How does a small helical protein hold on to a surface where greasy side chains sit among lysines and arginines? It must cover the nonpolar patches while finding partners for nearby charges and exposed backbone groups. The target here is a single-strand binding protein family protein from Yersinia, and the binder is a 70-residue minibinder. All structures and binding outcomes below are computed predictions, not measurements.

Target sequence: MFAHNNVTLIGNLGGDRKIKTNEHTGEIVGLTLSLGVSKRIPDPNNEGQWIDGADWFQLFISSKNRSFEFLKKHALKGTMITVAGYLRRETWDSKTRKDENGNPMQDSRLDVAPTDIKILRFAKVQDNETPPVDPAEEETASDGQQHGDAGLPTQSPEEQNQADEHYSQNL

Starting binder: SEEDRVDELLDELLAIIQKESGDDEEIHAEFFDFAEEVYEKLKSGELTPEEAKRRIRRFLRRFLRRVRRR

Folding the sequences together gives this model.
């Protein structure tokens, strides 16, 4: 028997990561991300035309994941990430639906279970007035990071919005 | 704390990278790999905060030398 279960996603975060805690102990157990993956969809107003849309994925990253602390700090709205993982079906007993014998019916959903996450583009810093500084020579990192608007399909609505067209930076 | 100072230096390094190189995905990914390794080794005890600071300063020097030669 041969089995394979792998998912790869590239997209942008729709918001800042949200810290999740155990409600009984108060301990941090992980964080969640809302990842938008751009796609083309048929234009409802122009037959034969296509517009930009997105699929939205909710991801859970355990506090034991080696990237957790980095994502806790840097997984901000607009950050571009790549995700490797697999599909996991979660099932549970329905609280309300029952079969012919009175047994609860099952509810389910498919989740993307991340195994590896990388940042491909950090959210932009709004303030660019800070001069270049060699951290080895001084302690000048007192400025806070500003969130950036880094080409995210920011409205997260079903309505189309053209994804940012980015040029390769000349190097 | 000393770990907070490492975080501050990484923030400054990222700000400099964004100022000098904009949205260049290659350097952003290089920075991500570097920064994640620093955090991982700090957590495991393989790096001290002082060793981590030295690595950050070295990364910055190499990056600036590369940018200023363009």
């Amino acid at each position: 028997m041969f089995a394979h279960n792998n998912v790869t996603l590239i997209g942008n975060l729709g918001g800042d990561r949200k810290i999740k805690t155990n409600e009984h102990t108060g301990e941090i157990v992980g964080l969640t991300l809302s990842l938008g993956v751009s796609k083309r969809i048929p234009d409802p107003n122009n037959e034969g035309q296509w517009i930009d849309g997105a699929d939205w994925f909710q991801l859970f990253i355990s506090s034991k994941n080696r990237s957790f602390e980095f994502l806790k700090k840097h997984a901000l709205k607009g950050t571009m990430i790549t995700v490797a993982g697999y599909l996991r079906r979660e099932t549970w007993d329905s609280k309300t639906r029952k079969d012919e014998n009175g047994n609860p019916m099952q509810d389910s959903r498919l989740d993307v279970a991340p195994t590896d996450i990388k940042i491909l583009r950090f959210a932009k810093v709004q303030d660019n007035e800070t001069p270049p500084v060699d951290p080895a020579e001084e302690e000048t990192a007192s400025d806070g990071q500003q969130h950036g608007d880094a080409g995210l399909p920011t409205q997260s609505p079903e309505e189309q919005n053209q994804a940012d067209e980015h040029y390769s930076q000349n190097l | 704390s000393e770990e907070d100072r490492v975080d501050e230096l990484l923030d400054e390094l990222l700000a400099i990278i964004q100022k000098e190189s904009g949205d260049d995905e290659e350097i952003h990914a290089e920075f991500f790999d570097f920064a994640e390794e620093v955090y991982e080794k700090l957590k495991s005890g393989e790096l001290t905060p002082e060793e981590a600071k030295r690595r950050i300063r070295r990364f910055l020097r190499r990056f600036l030398r590369r940018v200023r030669r363009r």

At the start, binder L14, H28, F31 and F32 gather around target F122, while binder F32, A35 and Y39 lie against target F70. Binder D11, D23, E25 and D33 pair with target K73, K124, R121 and K118, respectively. Each variant is compared with its parent, the best design so far. Swaps are always in the binder.

## Position 28

What happens to binding if we introduce H to I at position 28? Predicted binding drops sharply. In helix 2, H28 rests on target R121 and F122 and hydrogen-bonds to the F122 backbone. Isoleucine's side chain cannot make that bond, which may be why no reliable pose emerges. The parent stays.

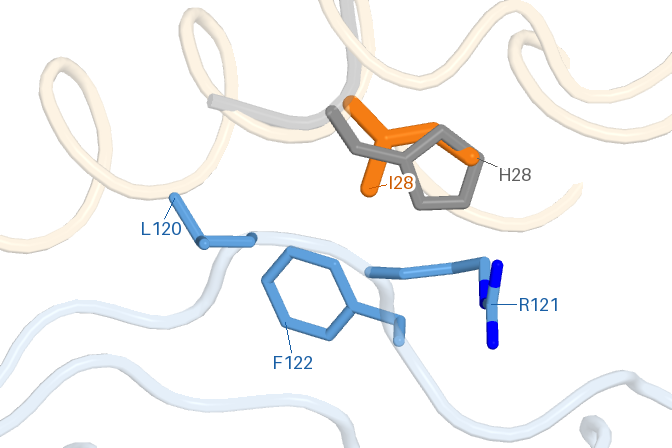
H to I at position 28 is overlaid on the parent's pose near target L120, R121 and F122, with the old side chain gray, the new one orange and the target blue. Dashes in these pictures mark polar contacts in a single prediction; the text follows the consensus of the predictions, so the two can differ.

## Positions 23, 35 and 70

Up, down or flat after D to N at position 23, A to M at 35 and R to Q at 70? Down, the prediction says, with no dependable pose. Loop residue D23 gives up the charge that pairs with target K124, and methionine may crowd target F70 where A35 fits. Binder R70 has no steady contact to lose. The effects cannot be separated, and the parent stays.

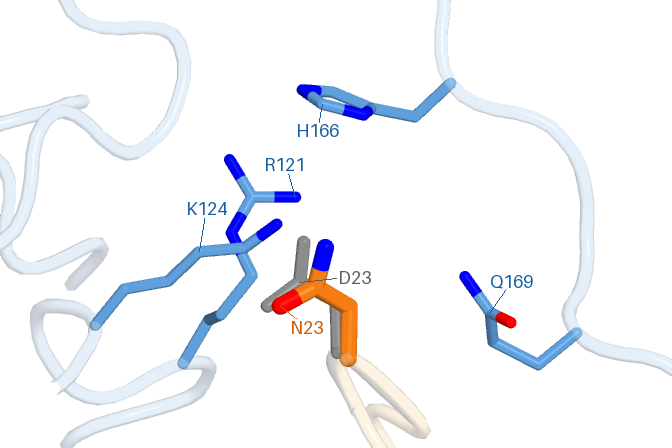
D to N at position 23 is overlaid on the parent's pose near target R121 and K124.

## Positions 12 and 40

How does a variant with E to R at position 12 and E to D at 40 compare with the parent? It is predicted to bind better. Position 12, in helix 1, goes from no steady contact to packing on target L171. E40 only grazes target R66, whereas the shorter D40 forms a salt bridge with it in a shifted pose. Either gain could matter, and both swaps carry forward.

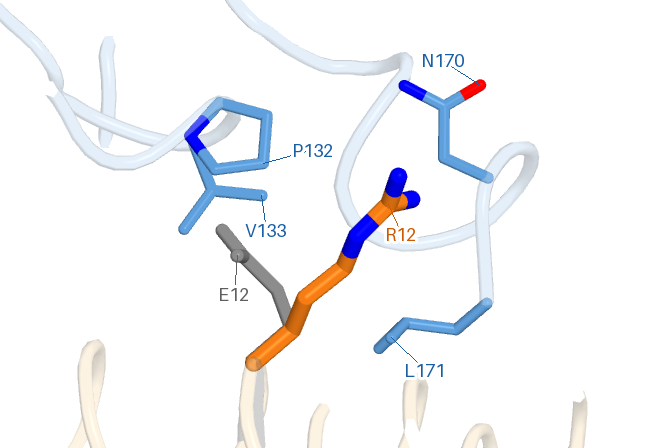
E to R at position 12 is shown in the new pose near target V133, N170 and L171.

## Position 19

What does K to R at position 19 do to binding? Predicted binding stays about level. K19, in helix 1, has no regular partner, while arginine hydrogen-bonds to target Y167. The pose shifts and binder L64 meets target D164, but these extra contacts bring no clear benefit. The parent stays.

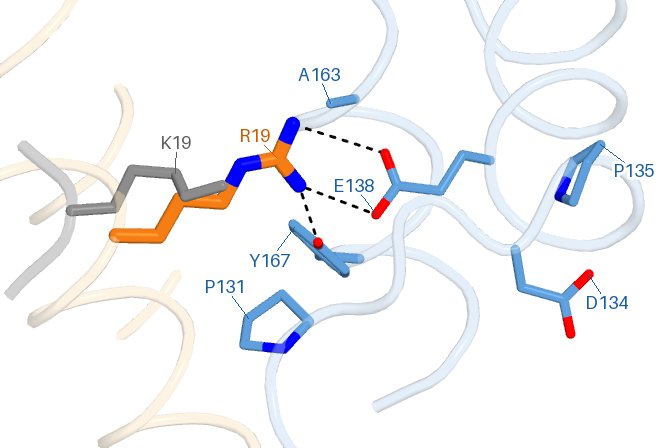
K to R at position 19 is shown near target D134, E138 and Y167.

## Positions 32 and 35

Up, down or flat after F to S at position 32 and A to Y at 35? Down, by prediction. Serine gains a hydrogen bond to the target I119 backbone but loses the packing of F32 on target F70 and K118. Tyrosine keeps touching F70 and reaches target K73 and H74. As the pose shifts, binder L9 and R12 leave target L171, and E36 loses its salt bridge to target R66. These losses may outweigh the gains. The parent stays.

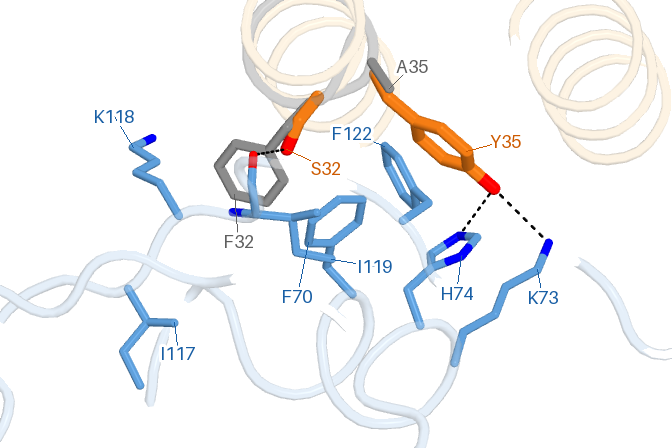
F to S at position 32 and A to Y at 35 are shown near target F70, K73, H74 and I119.

## Position 57

How does R to K at position 57 compare with the parent? It is expected to bind about as well. This helix 3 arginine has no steady contact, and lysine merely brushes target L171 in a shifted pose. Keeping the charge at a peripheral position seems to change little. The parent stays.

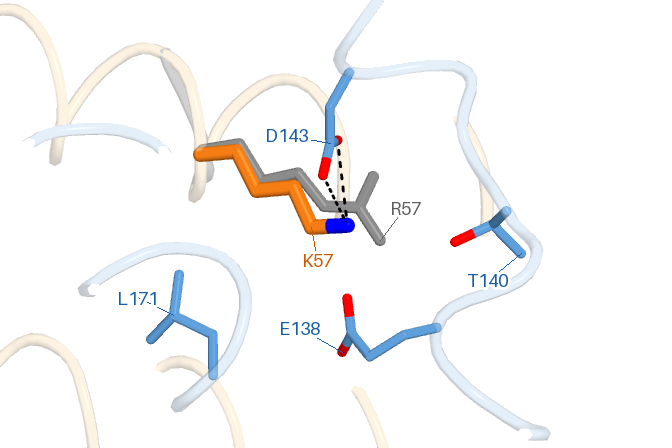
R to K at position 57 is shown in the new pose near target D143 and L171.

## Positions 11, 40 and 64

What happens with D to H at position 11, D to E at 40 and L to V at 64? Predicted binding falls steeply. Position 11 trades its salt bridge with target K73 for packing on target H74. E40 still pairs with target R66, and V64 grazes target D164 where leucine has no steady contact. The pose shifts, adding a bond from binder Q18 to the target V125 backbone. The lost charge pair is a likely culprit, though it is not isolated. The parent stays.

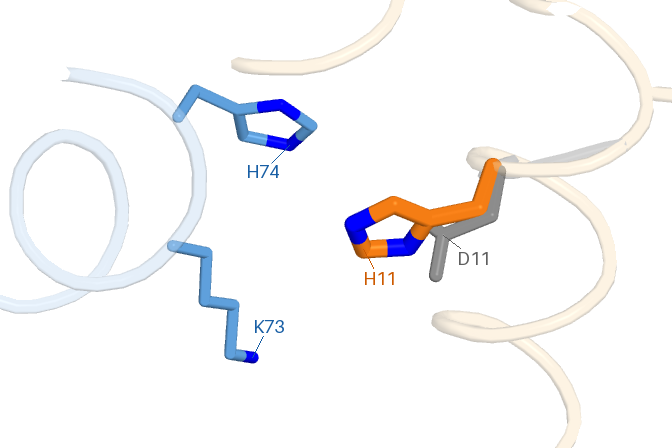
D to H at position 11 is shown in the new pose near target K73 and H74.

## Position 19 again

Up, down or flat after K to P at position 19? Far down in the prediction, with no reliable pose. K19 has no steady contact to lose, so the cause is probably structural. Proline lacks the backbone NH that a helix needs, and could distort helix 1 beside Q18, which bonds to the target A123 backbone. The parent stays.

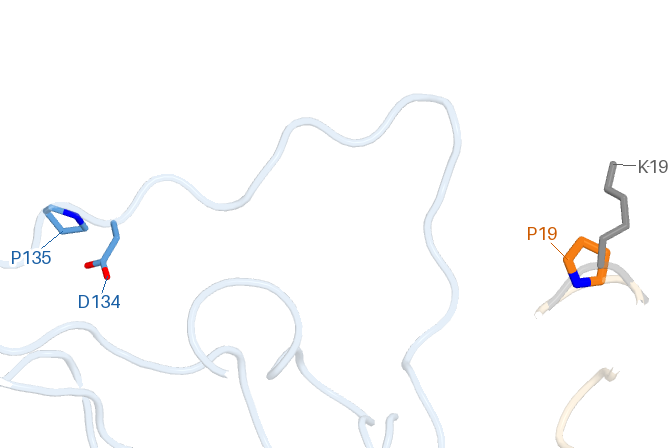
K to P at position 19 is shown near target D134 and P135.

## Positions 19 and 29

How does K to E at position 19 with A to R at 29 compare with the parent? It is predicted to bind less well. E19 just skims target Y167. In helix 2, A29 lightly touches target I119 and L120, whereas arginine packs on K118 and L120, possibly at the cost of bringing like charges together. The shifted pose also parts binder L9 from target L171. Neither swap is kept.

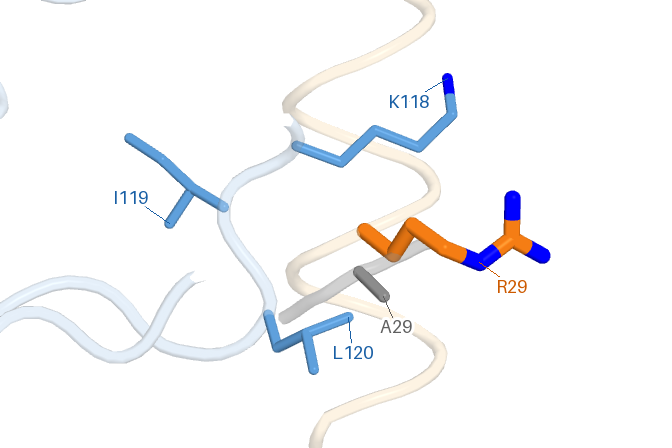
A to R at position 29 is shown near target K118, I119 and L120.

## Position 25

What happens to binding with E to Q at position 25? Predicted binding increases. In helix 2, E25 packs on target M80 and pairs with target R121, while glutamine only brushes M80 and L120. The pose shifts, bringing binder F32 onto target I117. A neutral side chain may let the helix settle better, although the contacts alone do not explain why losing a salt bridge helps. Q25 carries forward.

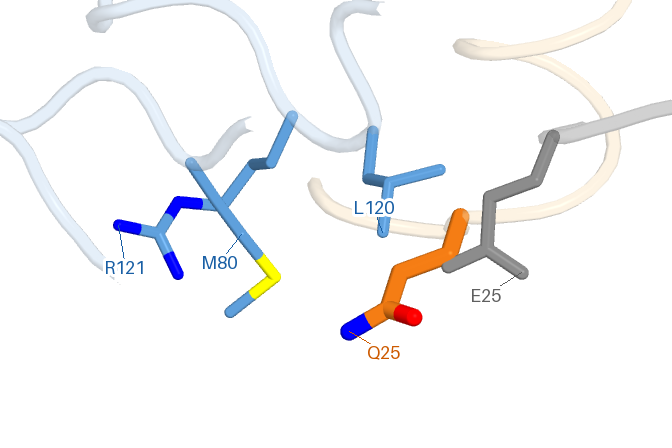
E to Q at position 25 is shown near target M80, L120 and R121.

## Positions 12 and 29

Up, down or flat after R to P at position 12 and A to T at 29? Down, as modelled. In this parent R12 has no steady contact, and proline makes none. Threonine, like alanine, only grazes target I119 and L120, though binder Q25 now packs on L120 in a shifted pose. Both new residues suit helices poorly, which may explain the loss. The parent stays.

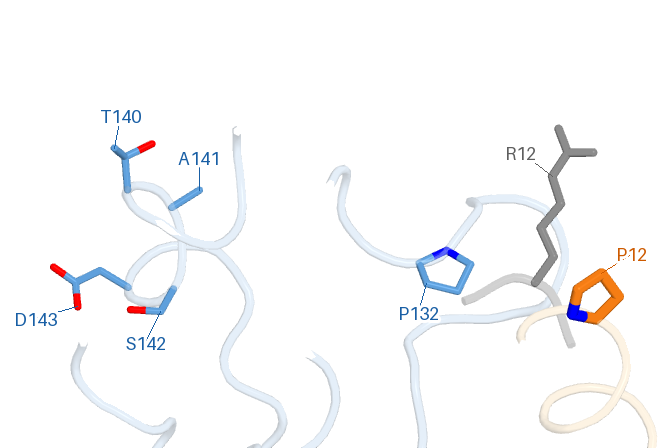
R to P at position 12 is shown near target P132, T140 and D143.

## Positions 8 and 23

How does E to P at position 8 with D to W at 23 compare with the parent? It is expected to bind far less well, and no dependable pose appears. E8 has no steady contact, but proline could disrupt helix 1. Tryptophan replaces a small loop acid lying against target R121 with a bulky, uncharged ring. Either could be responsible. The parent stays.

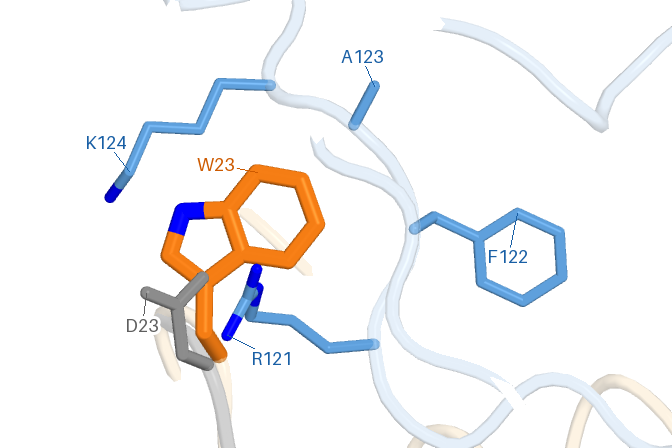
D to W at position 23 is overlaid on the parent's pose near target R121, F122 and K124.

## Positions 21, 29 and 36

What happens with S to A at position 21, A to L at 29 and E to Q at 36? Predicted binding improves. Position 21 has no steady contact before or after. Leucine turns a glancing touch into packing on target K118 and L120, without arginine's charge. In the shifted pose, Q36 keeps the hydrogen bond to target S67 and replaces a salt bridge to target R66 with a bond to its backbone. No single swap can take the credit, and all three carry forward.

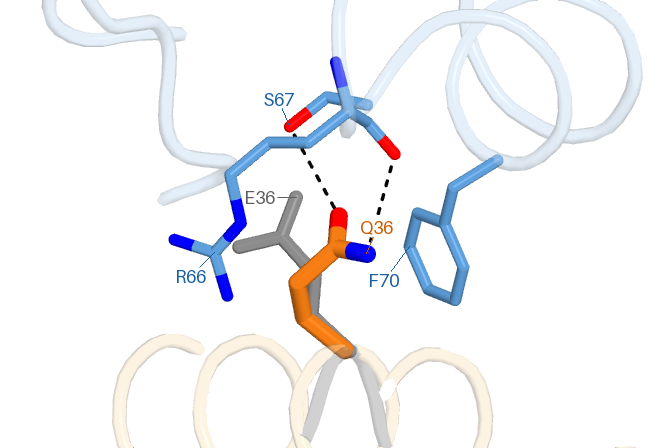
E to Q at position 36 is shown in the new pose near target R66, S67 and F70.

## Positions 18, 60 and 61

Up, down or flat after Q to A at position 18, L to I at 60 and R to S at 61? Sharply down, by prediction, with a shifted pose. Alanine cannot make the bond from Q18 to the target A123 backbone, and I60 loses the packing of L60 on target L171. Position 61 has no steady contact either way. The two lost contacts plausibly share the blame. The parent stays.

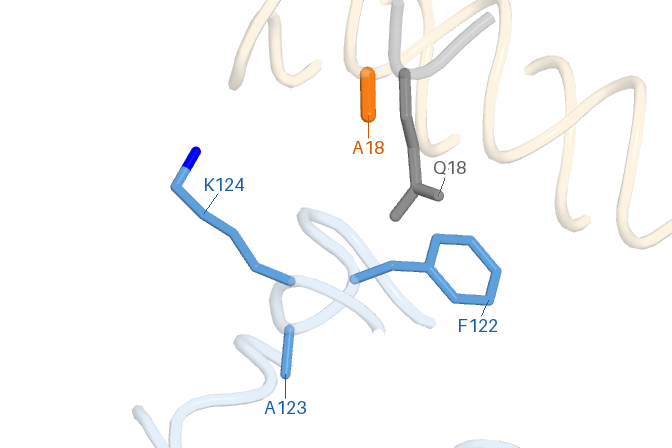
Q to A at position 18 is shown near target F122, A123 and K124.

## Positions 32 and 33

How does F to N at position 32 with D to N at 33 compare with the parent? It is predicted to bind better. N32 gives up target F70 and I117, still packs on K118, I119 and F122, and hydrogen-bonds to the I119 backbone. N33 holds target K118 by a hydrogen bond instead of a salt bridge. As the pose shifts, binder Q36 moves from target R66 onto F70. Serine at 32 makes the same backbone bond in a variant predicted to be weaker than its parent, so that bond alone does not guarantee a gain. Both swaps carry forward.

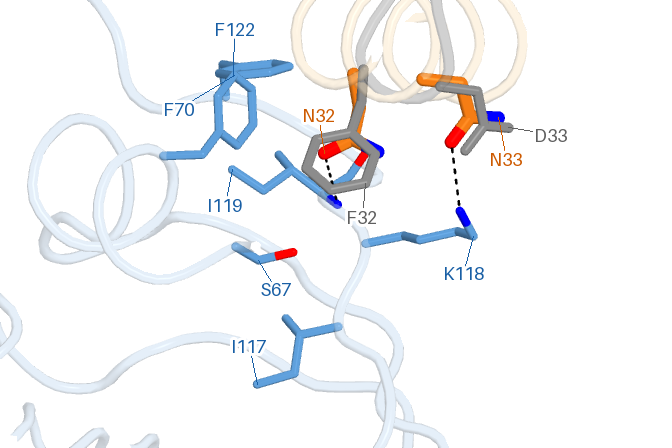
F to N at position 32 and D to N at 33 are shown near target F70, K118, I119 and F122.

## Positions 12 and 14

What happens with R to A at position 12 and L to F at 14? Predicted binding drops heavily, leaving no reliable pose. R12 only skims target V133, N170 and L171, whereas L14 packs on target F122. A larger ring may overcrowd that cluster, though the swaps are not tested apart. The parent stays.

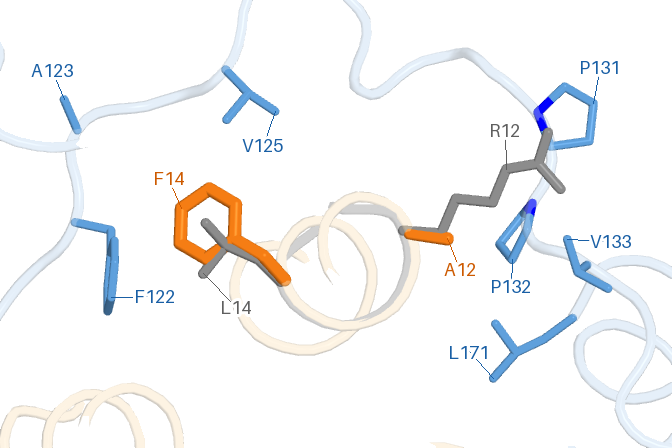
L to F at position 14 and R to A at 12 are overlaid on the parent's pose near target F122, V133 and L171.

## What this target wants

The best design is the variant that introduces N32 and N33, and it also carries R12, A21, Q25, L29, Q36 and D40. It has a confidently modelled interface and is predicted to bind far better than the start.

Final binder: SEEDRVDELLDRLLAIIQKEAGDDQEIHLEFNNFAQEVYDKLKSGELTPEEAKRRIRRFLRRFLRRVRRR

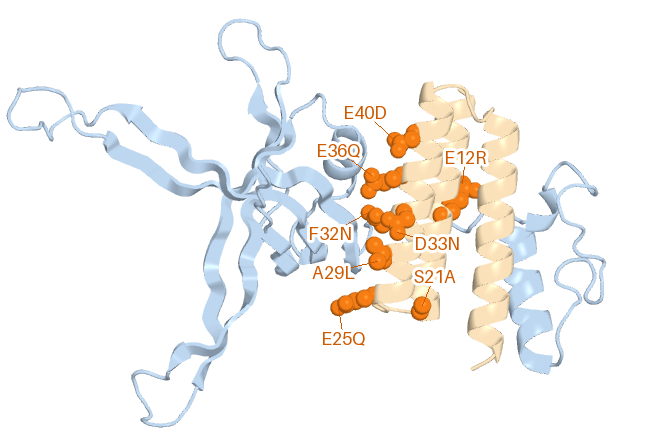
The final complex shows the target in pale blue and the binder in pale orange, with changed side chains as orange spheres.

The predictions favor a snug cluster of binder L14, H28 and F31 around target F122, with hydrogen bonds from Q18, H28 and N32 to the target backbone at A123, F122 and I119. H28 has the most direct support, because it is swapped alone. Binder L29 covers target K118 and L120, while a small A35 joins Q36 and Y39 against target F70. Binder L9, I16, L60 and L64 add nonpolar contacts with target Y167 and L171.

Charge is favored selectively. The best design has acids at binder positions 7 and 11 for target K73, at 23 for K124 and at 40 for R66, but neutral amides at 25, 33 and 36. The predictions argue against proline in helix 1 and against isoleucine at 28. More tentatively, since these swaps come in groups, they discourage extra bulk at 14 or 35, arginine at 29, and removing D11, Q18, D23 or L60.